# Side-chain replacements in a nanobody against a Fulvivirga methyltransferase

The target is methylated-DNA--protein-cysteine methyltransferase from Fulvivirga.

Target sequence: MKKLFQSPVGPLCIEANEESLLSITFNPSDIDPSESKKSNVIDHCIAELDQYFKGTLKTFTVPLLLNGTAFQNKVWSELTKIPYGKTISYSELALRLGDVKCIRAAGTANGKNKLPIIIPCHRVIGKDGQLVGFAGGLDKKEWLLKHEGIIKGAQMKIFG

Starting nanobody, numbered sequentially along the chain: QVQLVESVGGLVQPGDSLRLSCAASGPNFDDYLMAWFRQVPGKEREFVSHIAWDGRTFYADSVEGRFTISRDSAKRTVYLQMNTLAPEDTAAYYCAANNGGNPGIITRKSGYSWGQGTLVTVSS

Computed backbone of the complex, before any changes:
């Protein structure tokens, strides 16, 4: 089941099964609006996303299904522990995974997050401006960080 | 491993109320999203309500305003208070637990663990 949701960061394709949210995709190219089957998971997701974008929701409760490799799921699970309005570095993420040698692999897994916004991959940043990709691009990452009060109206410098 | 046991359902009249309970055994009750689903024979299982680990609730449109979900951590029990029952509420009701909404327990095979179900019949 798929549905389009218009958001401050552009259109989002929301995909779920009967039990859990499967993916959120930025700027989808093909959505068939005739997909009219009702989904309580998608409706729950949209209600929480709407509250998040209004600034009234800081944690999500919509059920998720993590369908990556064991390492990807471990990374994504650690991301969910980063609170609204807080960030960690890629080095800190690797440390939480138990191996500082995995910084590059953890950054890659962070960038392959299938559930952006809800699993907060945008909350992992480098102080030196080095970024591992964000699924929706750097403009959306910056928007989310500003929205959460992490960066103020001042310009964020990003080098890569 | 979580195990879920629903209370006995029942046969009721339209307009009646009924309260279901679901006892959970196993570790980490406070970490799960607890839910109720229902299934009419020959149809797909349908979401009714859930209550998150932090107490937030969500309801299907068909039951909002009539049904109330709650949880009691001390008793490791989730409840579904069903008011103003109608014949279309006749179904097997399933208690379910999902670890997908709790940041500390998300895994690749996240999804619902299910109770055995209990029949609620609202006479026409």
């Amino acid at each position: 089941m798929k549905k389009l949701f218009q958001s401050p960061v552009g259109p989002l394709c929301i995909e779920a099964n009967e039990e859990s949210l499967l993916s959120i995709t930025f700027n989808p190219s093909d959505i068939d609006p005739s997909e009219s089957k009702k989904s309580n998971v998608i409706d729950h997701c949209i209600a929480e996303l709407d509250q998040y974008f209004k600034g009234t929701l800081k944690t999500f409760t919509v059920p998720l299904l993590l369908n990556g490799t064991a390492f990807q799921n471990k990374v994504w699970s650690e991301l969910t522990k980063i609170p609204y309005g807080k960030t960690i570095s890629y080095s800190e993420l690797a440390l939480r995974l138990g191996d500082v040698k995995c910084i590059r692999a953890a950054g890659t897994a962070n960038g392959k997050n299938k559930l952006p916004i809800i699993i907060p991959c945008h909350r992992v940043i480098g102080k030196d401006g080095q970024l591992v990709g964000f699924a929706g691009g750097l403009d959306k990452k910056e928007w989310l960080l500003k929205h959460e009060g992490i960066i103020k109206g001042a310009q964020m410098k990003i080098f890569g | 491993q979580v195990q879920l046991v629903e209370s006995v359902g029942g046969l009721v009249q339209p307009g009646d109320s009924l309260r279901l309970s679901c006892a959970a055994s196993g570790p980490n009750f406070d970490d799960y999203l607890m839910a109720w689903f229902r299934q009419v024979p020959g149809k797909e299982r349908e979401f009714v309500s859930h209550i998150a680990w932090d107490g937030r609730t969500f309801y299907a449109d068909s039951v909002e305003g009539r049904f109330t979900i709650s949880r009691d951590s001390a008793k490791r029990t989730v409840y579904l208070q069903m008011n103003t029952l109608a014949p279309e509420d006749t179904a097997a009701y399933y208690c379910a637990a999902n670890n997908g909404g709790n940041p500390g327990i998300i895994t690749r095979k996240s999804g619902y663990s299910w109770g055995q179900g209990t029949l609620v019949t609202v006479s026409s």

All structures and binding changes described here are computed predictions, not measurements.

## 1. P to G at position 103

The binder's P103, in CDR3, packs against the target's helical T80 and hydrogen-bonds to it through the backbone. The predicted outcome of replacing it with glycine is a loss against the parent, here the starting design. The candidate has no reliable pose. Glycine removes both the ring's packing surface and its restraint on the backbone, which probably loosens the loop.

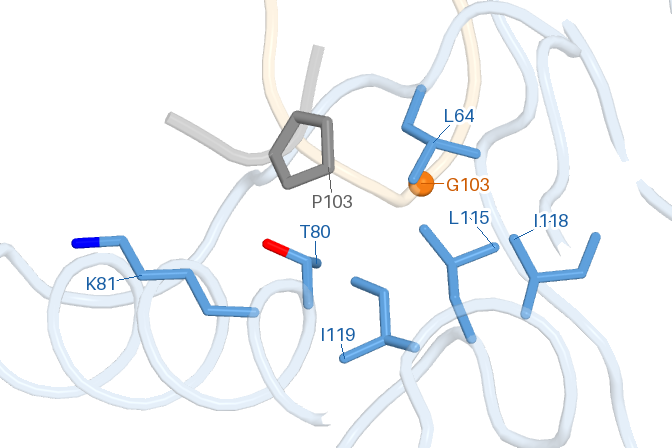
P to G at position 103, laid onto the parent's pose near target L64, T80 and K81, with the old side chain gray, the new one orange and target residues blue. Here and below, any dashes link polar atoms that lie close in one sampled model; some don't hold up in repeat predictions, and the text doesn't count them.

## 2. D to E at position 54

The binder's D54, in CDR2, only grazes target T61. With glutamate here, binding is expected to fall sharply relative to the parent. No dependable pose emerges, and so slight a contact does not explain the loss. The shorter aspartate may help shape the CDR2 turn.

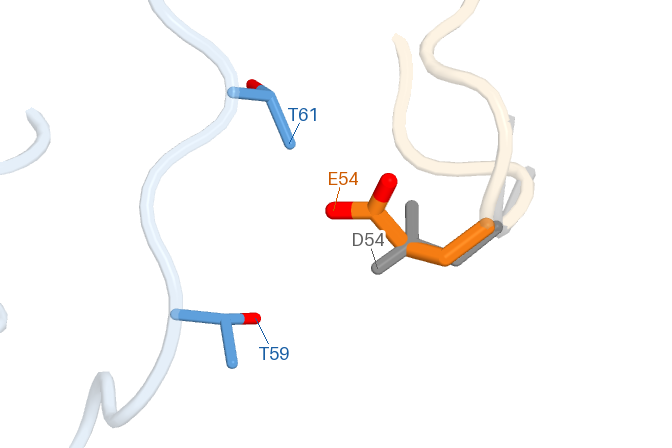
D to E at position 54, laid onto the parent's pose beside target T59 and T61.

## 3. R to N at position 56

The binder's R56, also in CDR2, donates a hydrogen bond to the backbone of target T59. With asparagine, modelled binding deteriorates greatly versus the parent, and the binder's placement becomes uncertain. Asparagine can donate hydrogen bonds too, but it probably lacks the reach, and it gives up the positive charge.

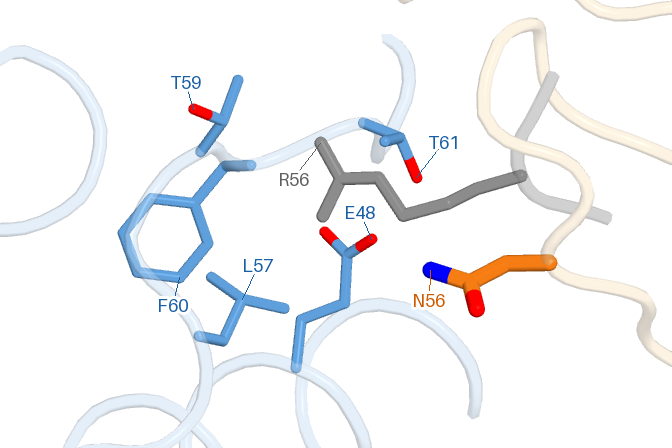
R to N at position 56, with target E48, L57, T59 and T61.

## 4. F to Y at position 58 and G to D at position 100

The binder's F58, in CDR2, rests on target D43 and H44, while its G100, in CDR3, forms a backbone-to-backbone hydrogen bond with target L64. Predicted binding after both replacements is much weaker. There is no trustworthy pose to inspect. The added hydroxyl may be poorly accommodated, or aspartate may crowd the backbone pairing, but the two effects cannot be separated.

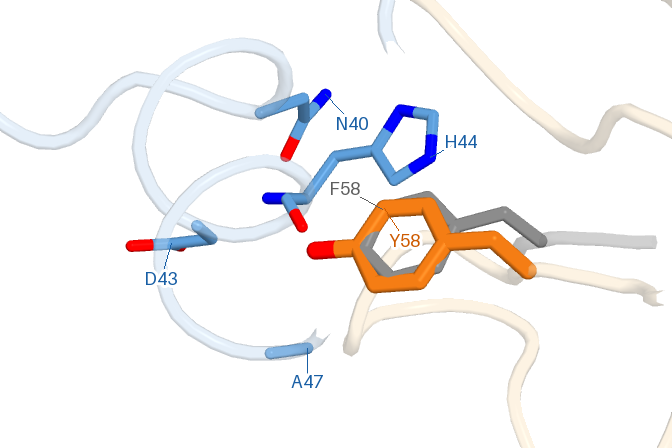
F to Y at position 58, with target N40, D43, H44 and A47.

## 5. P to L at position 103

The parent retains P103, with its packing and backbone hydrogen bond to target T80. According to the structural model, leucine greatly decreases binding. Again the candidate finds no convincing pose. Since both a smaller and a larger residue fare worse, proline's compact, rigid ring probably matters more than hydrophobic surface alone.

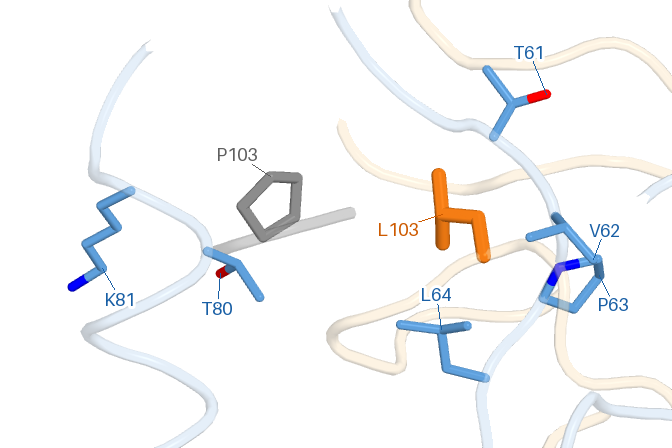
P to L at position 103, laid onto the parent's pose near target P63, L64 and T80.

## 6. N to H at position 98 and K to R at position 109

Both binder residues lie in CDR3. N98 brushes target E19, S20 and P63, and K109 brushes target L65 and L66. With the two replacements, interaction with the target is predicted to be strongly favoured, and this candidate becomes the parent.

H98 packs against target E19 and P63 and hydrogen-bonds to S20 and the backbone of E19. The binder's H50 also gains a hydrogen bond to target H44, whereas R109 makes no lasting contact. Histidine's flat, polar ring plausibly suits these target loops, although neither replacement is tested alone.

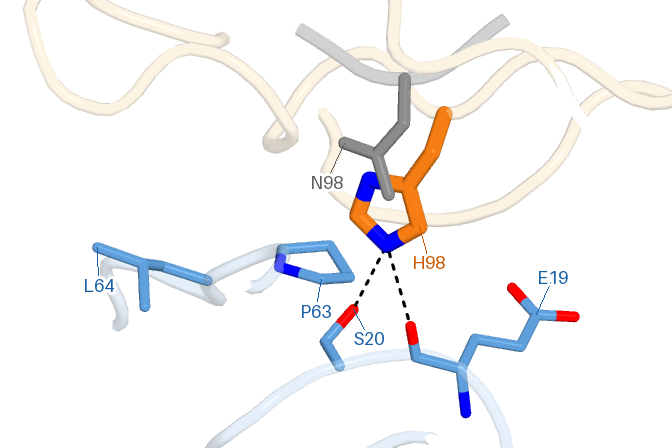
N to H at position 98, with target E19, S20, P63 and L64.

## 7. I to L at position 106

In the new parent, the binder's I106, in CDR3, packs against the target's helical S77 and hydrogen-bonds to it through the backbone. The computed outcome for leucine is a large loss against the parent, with no well-defined pose. The two side chains are the same size, so shape is the likely cause: isoleucine branches at the beta carbon, next to the backbone, and leucine one carbon farther out.

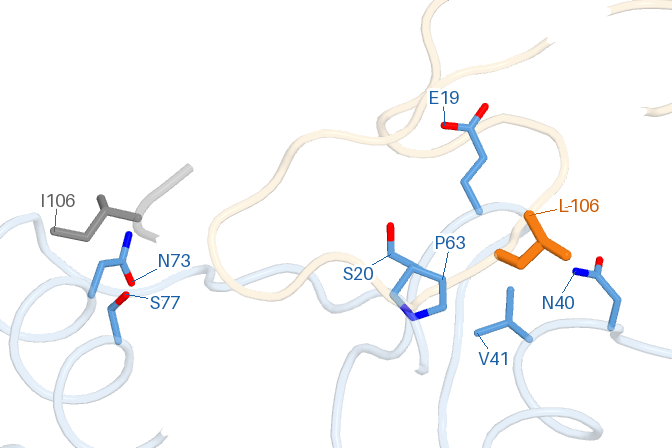
I to L at position 106, laid onto the parent's pose, with target residues including P63, N73 and S77.

## 8. L to G at position 33 and I to P at position 105

The binder's L33, in CDR1, packs on target P63, and its I105, in CDR3, only skims target S77. Once both are replaced, binding is expected to drop far below the parent's. The model cannot place this candidate with confidence. Glycine removes a hydrophobic contact, while proline constrains the loop and removes a backbone NH, so either could be responsible.

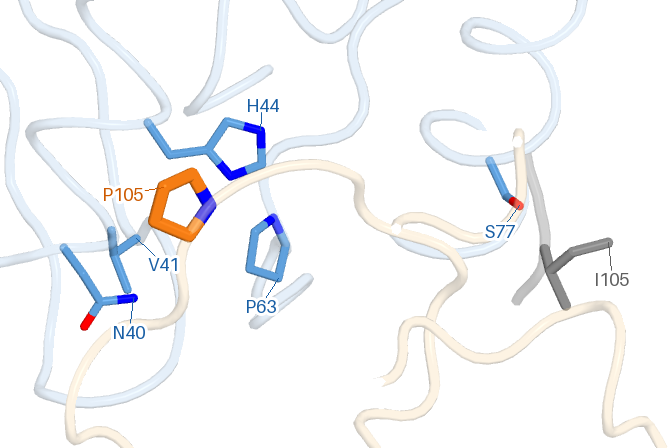
I to P at position 105, laid onto the parent's pose, with target residues including H44, P63 and S77.

## 9. H to S at position 98 and G to P at position 101

The binder's H98 engages target E19, S20 and P63, while its G101, also in CDR3, lightly touches target T61 and P63. With this pair of replacements, predicted binding deteriorates versus the parent.

S98 holds no steady contact, P101 merely grazes target S77, and the pose shifts. Binder F37, H50 and N102 find new contacts with target E19, P63 and S77, respectively. However, binder L33 leaves target P63, and binder H50 and G100 lose their hydrogen bonds to target H44 and L64. Serine may be too short, or proline may redirect the loop.

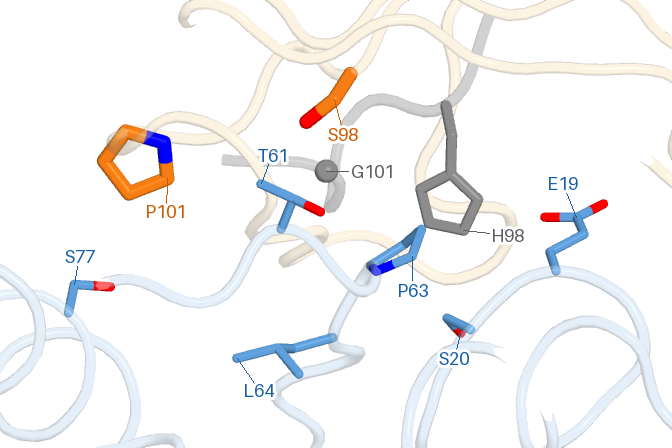
H to S at position 98 and G to P at position 101, with target E19, S20, P63 and S77.

## 10. N to F at position 102

The binder's N102, in CDR3, has no persistent contact with the target. Modelled binding with phenylalanine is stronger, and the replacement is carried forward. F102 makes no persistent contact either, and binder S110 loses both its hydrogen bond to the backbone of target L64 and its packing on L65. The contacts do not explain the gain, which may arise within the loop itself.

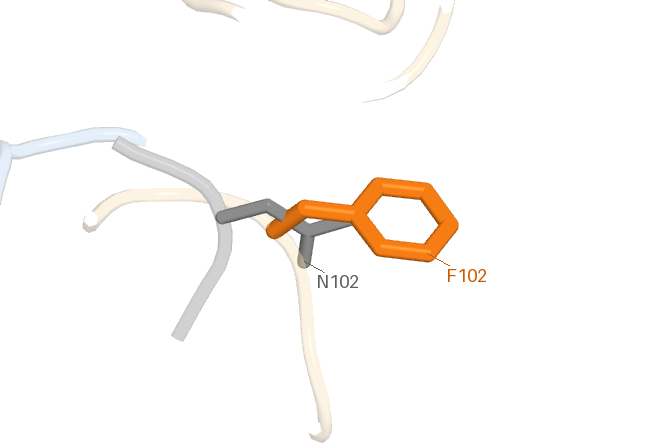
N to F at position 102, with no target residue close enough to be drawn.

## 11. G to L at position 104

The binder's G104, in CDR3, hydrogen-bonds through its backbone to target S77 and T80. According to the model, leucine decreases binding, so the parent stands.

L104 packs on target L66, S77 and T80, but both hydrogen bonds disappear. Binder F102 now reaches target F60 and L64, and binder R56 gains a hydrogen bond to target T59. Meanwhile, binder W53, P103 and I106 lose their packing on target T59, T80 and L64, respectively. Glycine probably lets the backbone approach the helix more closely than leucine allows.

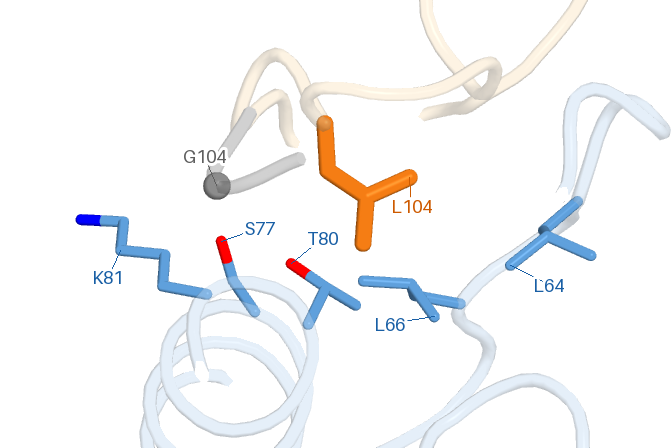
G to L at position 104, with target L66, S77 and T80.

## 12. I to V at position 106

In the current parent, the binder's I106 packs on target L64 and L66. With valine, interaction with the target is predicted to be favoured, and this candidate becomes the parent.

V106 keeps both leucine contacts and adds packing and a backbone hydrogen bond to target S77. Valine retains the beta branch that leucine lacks, and being one carbon smaller than isoleucine, it probably fits more easily between the target's loop and helix.

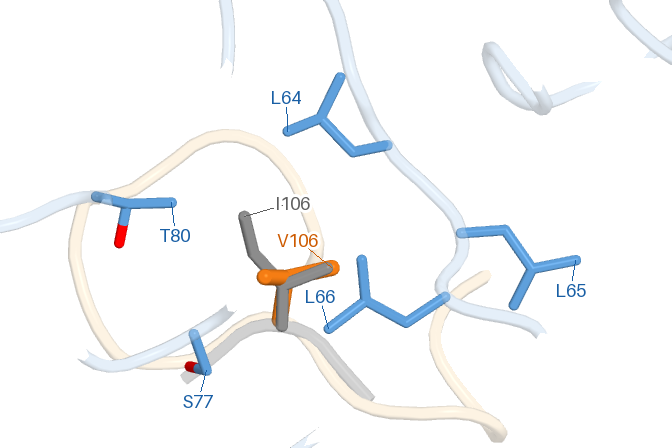
I to V at position 106, with target L64, L66 and S77.

## 13. Y to H at position 112

The binder's Y112, in CDR3, packs on target E19 and hydrogen-bonds to it through the backbone. The predicted outcome for histidine is a loss against the parent.

H112 preserves both interactions. Elsewhere, binder W53 loses its packing on target T59, and binder V106 loses its packing on target L64 and its hydrogen bond to S77. The larger tyrosine ring may steady the binder's overall seating.

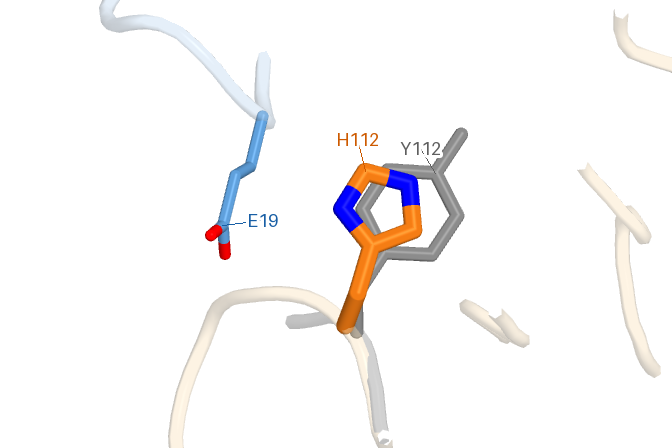
Y to H at position 112, with target E19.

## 14. G to W at position 100

The binder's G100 pairs its backbone with that of target L64. With tryptophan here, binding is expected to decrease steeply relative to the parent.

W100 packs on target F60, V62, P63, L64 and T80 and hydrogen-bonds to the backbone of V62, but the L64 pairing is gone and the pose shifts. Binder R56, G101 and P103 gain contacts with target T59, S77 and K81, respectively. Binder L33 and W53 lose their packing on target P63 and T59, and the salt bridge from binder E44 to target K37 breaks. The bulky ring apparently fits only by displacing the binder.

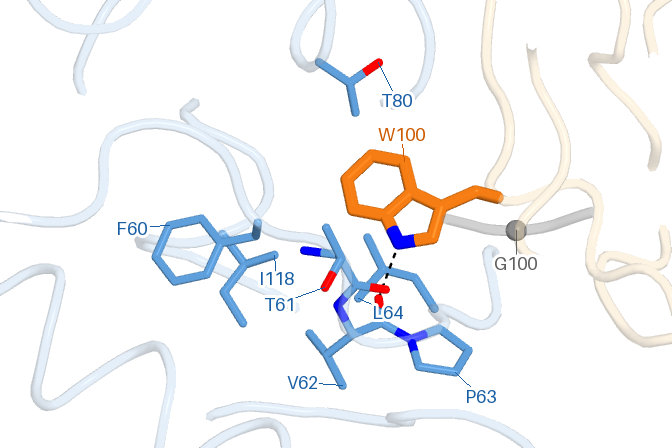
G to W at position 100, with target F60, V62, P63, L64 and T80.

## 15. F to H at position 58

The binder's F58 packs on target H44. With histidine, computed binding deteriorates markedly versus the parent.

H58 still touches target H44, but the pose moves. Binder G104 pairs its backbone with target L64, and binder I105 packs on target L64 and L66. Binder W53 leaves target T59, and binder H98 loses its packing and hydrogen bond to target E19. Both ring replacements tried here add polarity, suggesting a preference for a nonpolar ring, though tyrosine is never tested alone.

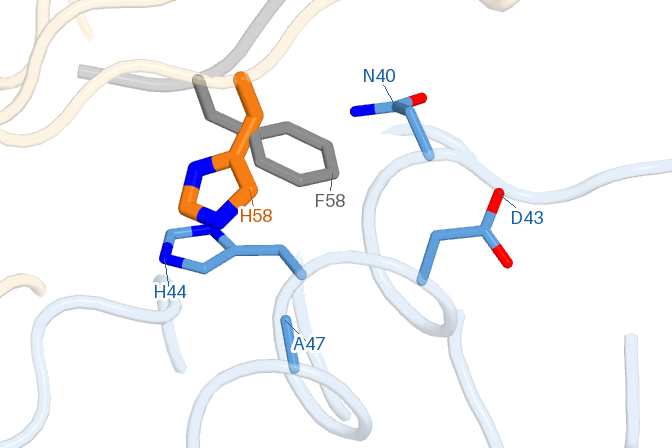
F to H at position 58, with target N40, D43, H44 and A47.

## What the predictions favour

Candidate 12 is the best design overall, with a confidently modelled interface and much stronger predicted binding than the start. It carries N to H at position 98, N to F at position 102, I to V at position 106 and K to R at position 109.

Final sequence: QVQLVESVGGLVQPGDSLRLSCAASGPNFDDYLMAWFRQVPGKEREFVSHIAWDGRTFYADSVEGRFTISRDSAKRTVYLQMNTLAPEDTAAYYCAAHNGGFPGIVTRRSGYSWGQGTLVTVSS

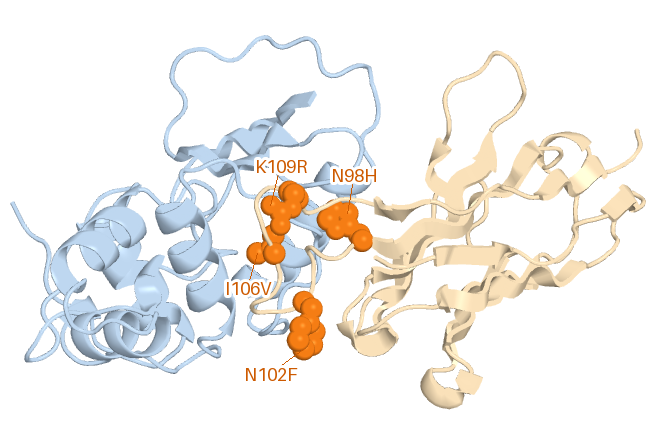
The final complex, with the target pale blue, the binder pale orange and side chains that differ from the start as orange spheres.

The predictions favour a CDR3 whose backbone lies close to the target. Binder G100 and T107 pair with the backbone of target L64 and L66, while binder G104 hydrogen-bonds to target S77 and T80. These contacts appear to call for glycine at binder positions 100 and 104, supported by proline at 103 and a small, beta-branched hydrophobe at 106. Around target E19, the preferred binder residues are polar rings, H98 and Y112. Binder F102 helps for reasons the contacts leave open.

Outside CDR3, the favoured design keeps binder L33 on target P63, binder W53 on target T59 and T61, and binder H50 and the nonpolar F58 on target H44. The long, positive binder R56 reaches target E48 and the backbone of T59, while acidic binder E44 and D61 pair with target K37 and K38.

The predictions argue against adding bulk at the binder's glycines 100 and 104, shortening its R56, lengthening its D54 or making its F58 more polar. Extra packing is not favoured when it costs backbone hydrogen bonds or shifts the binder off its existing contacts.